The target was a deazaflavin-dependent oxidoreductase of the nitroreductase family, from Actinomycetota, and the binder was a nanobody (VHH) of 112 residues. Every structure here, and every call on whether a change helped, hurt or preserved binding, came from computation and not from measurement. Residues are numbered sequentially along each chain, not by an antibody scheme.

Target sequence: MTNLILTVKGRRSGRWLRTGLFFGEDDGRYILVASGSAVTHTHPDWYLNVVANPGVGVQILAERFRARARTAEGPERDRLWRKMTALAPVYRTYEARSRRQIPVVILERV

Starting design: EVQLVESGGGLVQAGGSLRLSCVASGIITDENRLAWYRQPPGNERDWVATIFLSYTIYADSVKGRFTVSRDNAKNTLYLQMNSLEPEDTATYYCWDQVRGIWGQGTLVTVSS

Backbone model:
């Protein structure tokens, strides 16, 4: 299973917004890559919303649950980055084009 | 500058079908993360569907009725919309995440 629906509170609007994202799994946690734009070099809106409002909804198939999001840092980020690039090698292409470090987000079911 | 141009919108009765197209003026590959959004009258843009690599993902409200696809040779993203309902009435936009660009939108009106 490689896709989830993320529900996150908009940082500006305050409304609950949904988006479909590719995900990986690690130690019972769900891993997202905030690829963003390689042209404007910006983080995607869903990531900015997650930073502002880390309590999120997650749906995988019919299962819905709440999770808490955080941005992976340091060695944890590096390990998860390698895991995610193994799943989807295109992320290395995005990294090479990006003027920013692409965030790796960990979702932990609460 | 690459542009995205949607077409195929119009007036359709409930239960009907439409196929939307989004033509890019530049190259589309599987590496582009492309999506359809819709903006119902008086509301925010809502996510509809995403295509990335070989994967497709749909909002619950459209799952089983809408199909997203692309033809890289034609630089075109498609949205096949079947079993349309009045709640599907919206301006539909395509989005290229990698380039950070939106199309201008195409209006779909579903009458009961």
């Amino acid at each position: 299973m490689t896709n989830l629906i993320l529900t996150v509170k908009g940082r500006r609007s305050g409304r609950w917004l949904r988006t479909g994202l590719f995900f990986g799994e690690d130690d019972g946690r769900y891993i997202l890559v905030a690829s963003g734009s390689a042209v404007t070099h910006t983080h995607p809106d869903w990531y900015l919303n997650v930073v502002a409002n880390p309590g999120v909804g997650v749906q995988i198939l019919a299962e819905r649950f709440r999770a808490r999001a955080r941005t992976a840092e340091g060695p944890e980020r590096d390990r998860l980055w390698r895991k995610m690039t193994a799943l989807a090698p295109v992320y290395r292409t995005y990294e090479a084009r990006s003027r920013r470090q692409i965030p790796v987000v960990i979702l932990e079911r609460v | 500058e690459v542009q995205l141009v949607e077409s195929g919108g119009g007036l359709v009765q409930a239960g009907g079908s439409l196929r939307l197209s989004c033509v890019a003026s530049g190259i589309i590959t599987d590496e582009n993360r492309l999506a359809w959004y819709r903006q119902p009258p008086g509301n925010e843009r809502d996510w509809v569907a995403t295509i990335f690599l070989s994967y497709t993902i749909y909002a619950d409200s459209v799952k089983g009725r809408f199909t997203v696809s692309r033809d890289n040779a034609k630089n075109t993203l498609y949205l096949q919309m079947n079993s349309l309902e009045p709640e599907d009435t919206a301006t539909y936009y395509c989005w290229d995440q990698v380039r950070g660009i939106w199309g201008q939108g195409t209006l779909v009106t579903v009458s009961s």

In the starting model, the binder's CDR3 lay along a target loop, with Q97 against target G36, V98 hydrogen-bonded through its backbone to target S37 and A38, and R99 against target V39. Binder V98, E31 (CDR1), F52 and L53 (both CDR2) met a helical patch that includes target V90 and Y94. Binder R33, W47, Y55 and I57 covered the target strand around G20 and nearby N-terminal residues. The framework added salt bridges from binder E44 to target R15 and from binder D60 to target R64.

## Mutant 1: V98W

Swapping CDR3 V98 for tryptophan was predicted to improve binding greatly. The valine side chain had rested only against target Y94. The tryptophan kept that contact and also reached target A38, T93 and R97, spanning the loop and the helix. The backbone hydrogen bonds to target S37 and A38 survived and were joined by one to V39, while binder Q97 gained hydrogen bonds to target S35 and the G36 backbone.

The broad indole ring probably filled space that valine left open and helped seat CDR3 against the loop. This mutant became the running best.

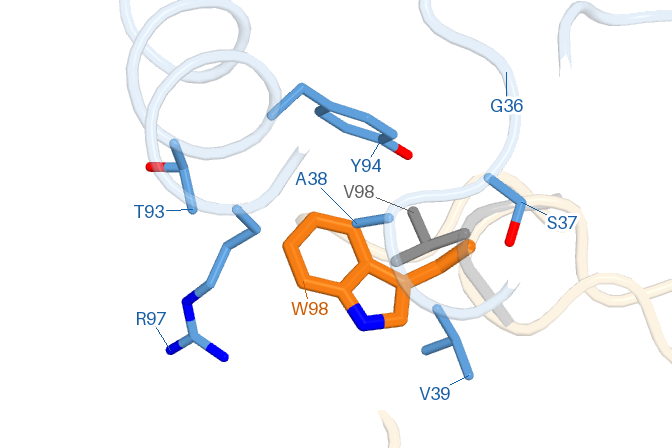
Binder V98W near target S37, A38, V39, T93, Y94 and R97, with the old side chain in gray, the new one in orange and target residues in blue. In every panel, a dashed line is a polar contact in that particular model; the description keeps to bonds found in a majority of the models.

## Mutant 2: W98M

The W98M swap sharply compromised predicted affinity. Methionine preserved the backbone hydrogen bonds to target S37, A38 and V39, but lost the side-chain packing against A38, T93, Y94 and R97. Backbone pairing alone therefore seemed insufficient, and a slim, flexible hydrophobic chain made a poor substitute for a flat ring. W98 stayed.

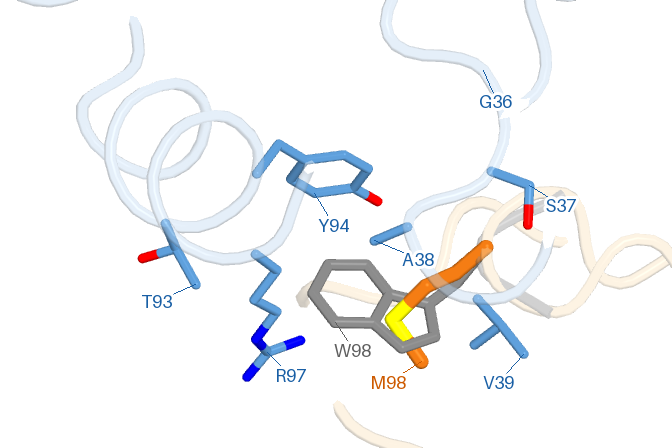
Binder W98M with target A38, V39, T93, Y94 and R97.

## Mutant 3: E31D

With E31D in CDR1, the binder appeared in the model to underperform the running best. The glutamate had lain against target V90 and T93 and hydrogen-bonded to T93. Aspartate held on to V90 and to a backbone hydrogen bond with target Y94, but no longer engaged T93. Since the charge was unchanged, the likely cause was reach, aspartate being one methylene shorter. E31 was kept.

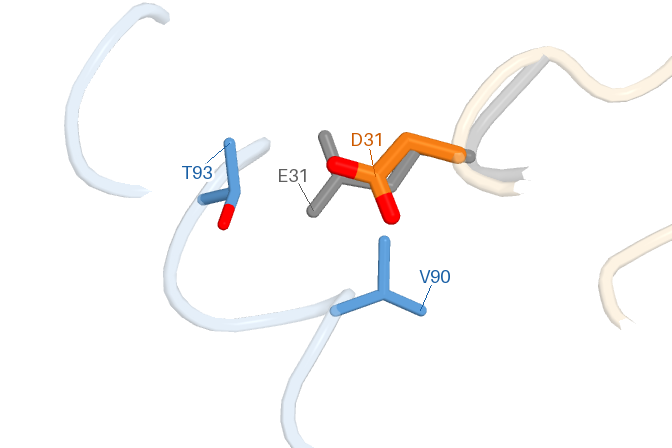
Binder E31D beside target V90 and T93.

## Mutant 4: L53I

Versus the running best, the L53I variant was predicted to be the weaker binder. This CDR2 leucine had sat against target V90. The mutant was modelled in a different pose, where isoleucine only grazed target T93, Y94 and R97. Branching closer to the backbone may have suited the site less well, but with the whole binder shifted, the loss could not be pinned on one contact. L53 remained.

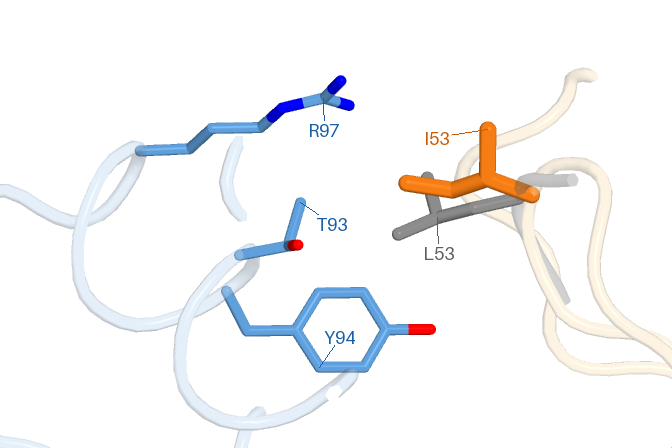
Binder L53I with target T93, Y94 and R97, the old binder overlaid on the new pose.

## Mutant 5: R99Y

For binding to the target, R99Y was computed to be beneficial. Arginine and tyrosine at this CDR3 position both leaned on target V39, so the contacts did not explain the gain. A rigid, uncharged ring may be a better neighbour for valine than a long charged chain. The swap joined W98 in the running best.

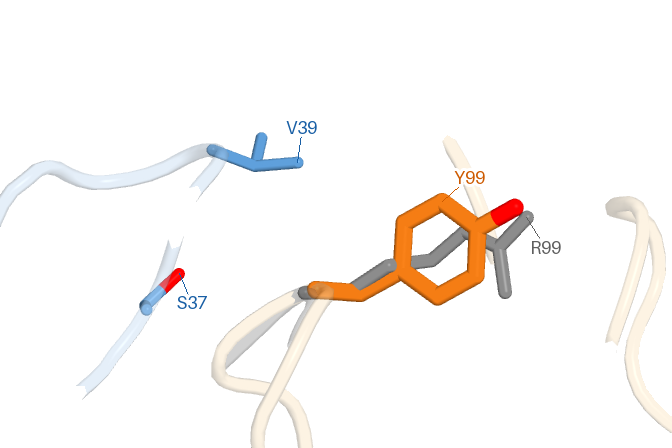
Binder R99Y next to target S37 and V39.

## Mutant 6: Y99L

With Y99L, the binder was predicted to rank far below the running best. Where tyrosine had rested on target V39, leucine merely brushed S37, V39 and T40. Hydrogen bonds also disappeared elsewhere: binder E31 to target T93, binder Q97 to target S35, and the binder W98 backbone to target V39.

Hydrophobicity alone was evidently not enough here. A side chain long enough to lie on target V39 may help hold the rest of CDR3 in place. Y99 was retained.

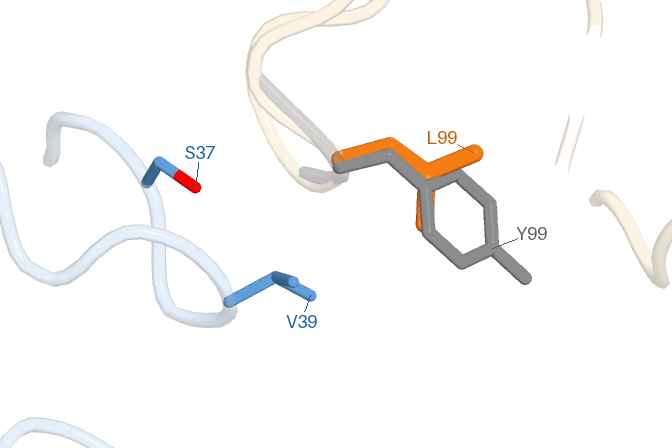
Binder Y99L alongside target S37 and V39.

## Mutant 7: T50F

Replacing CDR2 T50 with phenylalanine was expected to compromise binding severely. Threonine made only marginal contact with target G20, and phenylalanine did no more. The contacts offered no explanation, though a large ring might have crowded neighbouring binder side chains. The swap was dropped.

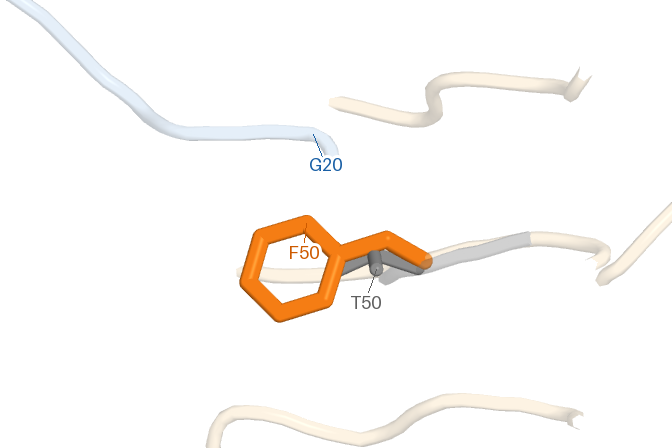
Binder T50F near target G20.

## Mutant 8: I57Q

The I57Q swap in CDR2 cost a great deal of predicted affinity. Isoleucine had fitted against target N3, G20 and L21, whereas glutamine reached only N3. Glycine has no side chain, so target G20 leaves a flat stretch of strand that a compact nonpolar group can cover. The polar, flexible glutamine apparently could not settle there, and I57 stayed.

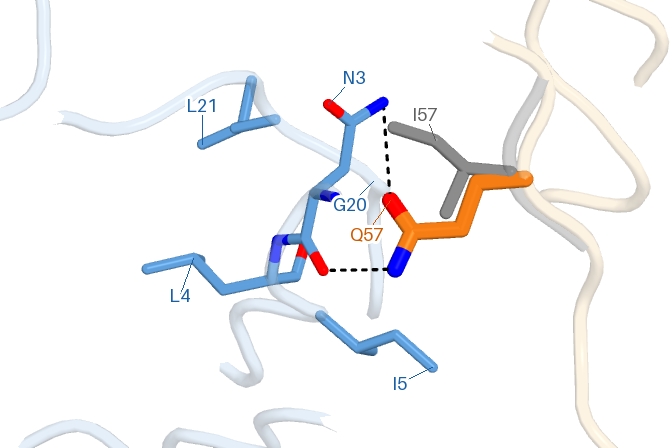
Binder I57Q with target N3, I5, G20 and L21.

## Mutant 9: W98N

With W98N in place, the modelled binder fell far short of the running best. Asparagine kept only the backbone hydrogen bond to target S37, losing those to A38 and V39 along with all of the tryptophan's packing. The hydrogen bonds from binder E31 to target T93 and from binder Q97 to target S35 went too.

Taken with valine and methionine, this suggested that the site needed a large ring, which may also steady the polar contacts around it. W98 was kept.

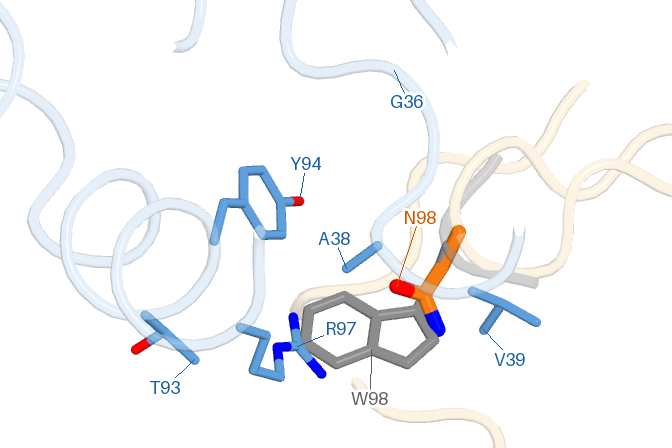
Binder W98N with target A38, V39, T93, Y94 and R97.

## Mutant 10: Y55D

Against the running best, the Y55D variant was predicted to be about an equally good binder. The CDR2 tyrosine had touched target F22, and aspartate touched target M1 instead. Trading an aromatic ring for a small acid with so little effect suggested a tolerant position at the rim of the interface. With no gain, the running best kept Y55.

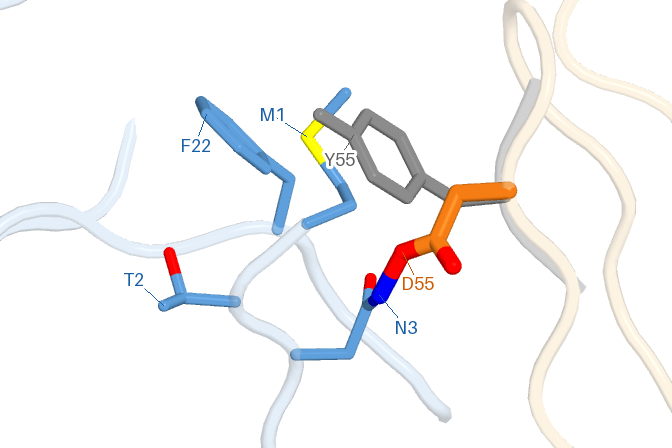
Binder Y55D near target M1, T2, N3 and F22.

## Mutant 11: I57L

In the prediction, I57L was strongly detrimental to binding. Leucine still met target N3 and G20 but lost L21, and a new salt bridge between binder D46 and target R18 did not make up the difference.

Leucine matches isoleucine in size and is similarly hydrophobic, so shape probably mattered. Both leucine and glutamine had given up target L21, which pointed to isoleucine's branching near the backbone as the feature that fitted this strand. I57 remained.

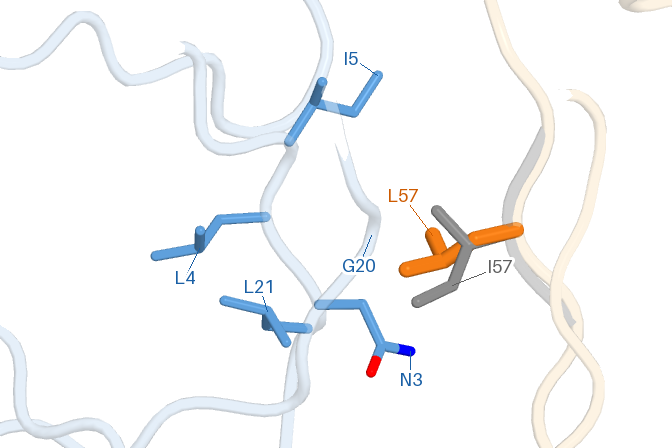
Binder I57L with target N3, I5, G20 and L21.

## Mutant 12: R33K

With R33K in CDR1, the binder was computed to rank above the running best. Arginine had hydrogen-bonded to the backbone of target G20. Lysine gave up that bond and sat only loosely near target G20, L21 and Y94, while binder F52 picked up a contact with target M1.

These contacts did not readily account for the gain. Perhaps the slimmer lysine, with the same charge, let its neighbours settle more comfortably. K33 was carried forward with W98 and Y99.

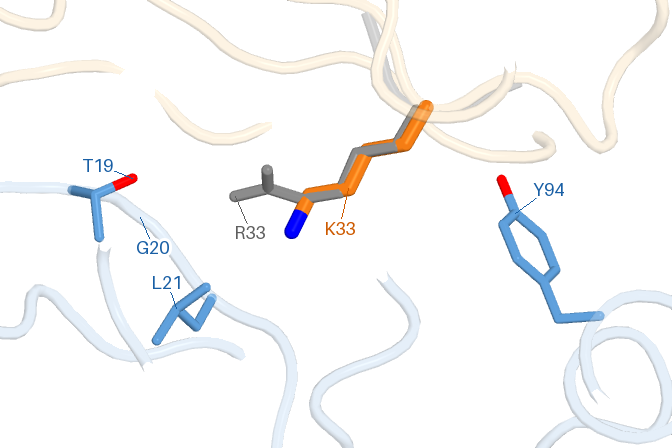
Binder R33K among target T19, G20, L21 and Y94.

## Mutant 13: Y99F

Making the Y99F swap was expected to weaken binding. Phenylalanine lay against target V39 just as tyrosine had, so the contacts did not reveal the cause. The residues differ only by a hydroxyl, which implied that the polar tip contributed something, perhaps by suiting a partly solvent-exposed site. Y99 stayed.

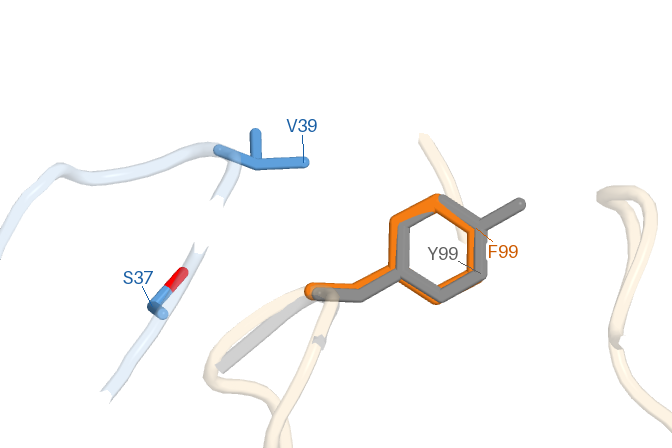
Binder Y99F beside target S37 and V39.

## Mutant 14: Q97Y

The Q97Y swap in CDR3 greatly reduced predicted affinity. Glutamine had nestled against target G36 and hydrogen-bonded to its backbone. Tyrosine lost that bond and only skimmed target T19, G36 and S37, and the backbone hydrogen bond between binder W98 and target V39 disappeared as well. The bulky ring probably could not replace an amide so close to the target's main chain, and pushed CDR3 off its seat. Q97 was retained.

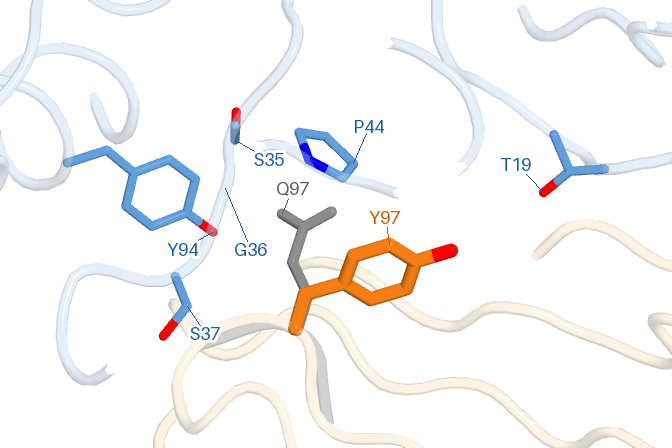
Binder Q97Y with target T19, S35, G36, S37, P44 and Y94.

## Mutant 15: Y58F

With Y58F in place, the binder appeared in the model to roughly match the running best. Both rings at this CDR2 position were only in faint contact with target I5, so the hydroxyl presumably had little role at the interface. The running best kept Y58.

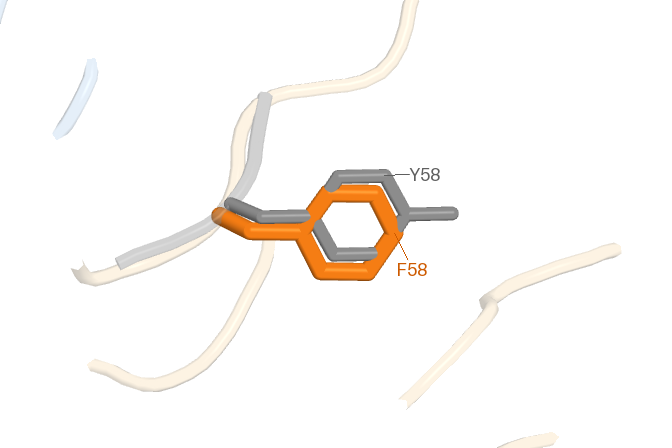
Binder Y58F, with no target residue close enough to be drawn.

## Mutant 16: Y99R

Versus the running best, the Y99R variant was predicted to be the weaker binder. It restored the starting residue, which again leaned on target V39 as tyrosine did. The contacts still did not separate the two, but the preference for tyrosine held with either arginine or lysine at binder position 33. Y99 was kept.

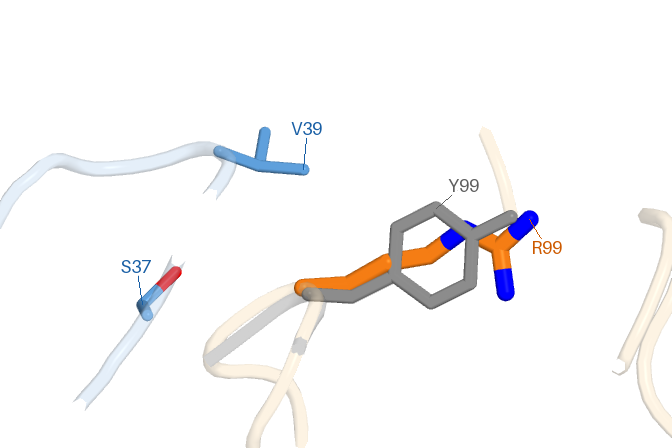
Binder Y99R near target S37 and V39.

## The final design and what the target wants

The overall best was R33K/V98W/R99Y. It was predicted to bind far better than the starting design, and its interface was modelled with confidence.

Final design: EVQLVESGGGLVQAGGSLRLSCVASGIITDENKLAWYRQPPGNERDWVATIFLSYTIYADSVKGRFTVSRDNAKNTLYLQMNSLEPEDTATYYCWDQWYGIWGQGTLVTVSS

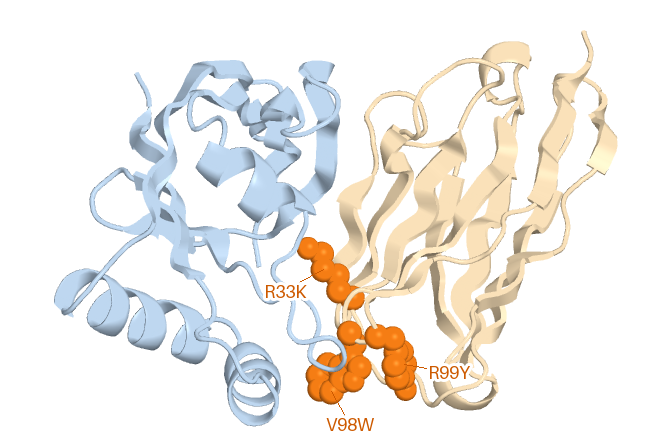
The whole final complex, with the target in pale blue, the binder in pale orange and the side chains that differ from the start as orange spheres.

The predictions favored a CDR3 held closely along the target loop from G36 to V39. Binder position 98 did best with tryptophan, which bridged that loop and target T93, Y94 and R97 while its backbone paired with the loop. Position 97 favored glutamine, hydrogen-bonded to the target G36 backbone. Position 99 favored tyrosine against target V39, ahead of arginine, phenylalanine and especially leucine.

Outside CDR3, the models preferred glutamate at binder 31 to reach target T93, leucine at 53 against target V90, and isoleucine at 57 over target G20 and L21. Lysine was preferred to arginine at binder 33, for reasons that stayed unclear. Binder F52, W47 and the salt bridges from E44 and D60 persisted in the final interface but were never varied, while Y55D and Y58F were tolerated.

The predictions argued against smaller side chains at binder 98, bulky rings at 50 or 97, and a polar residue at 57. They also warned against assuming that conservative swaps are safe, since E31D, L53I, I57L and Y99F were all computed to weaken binding.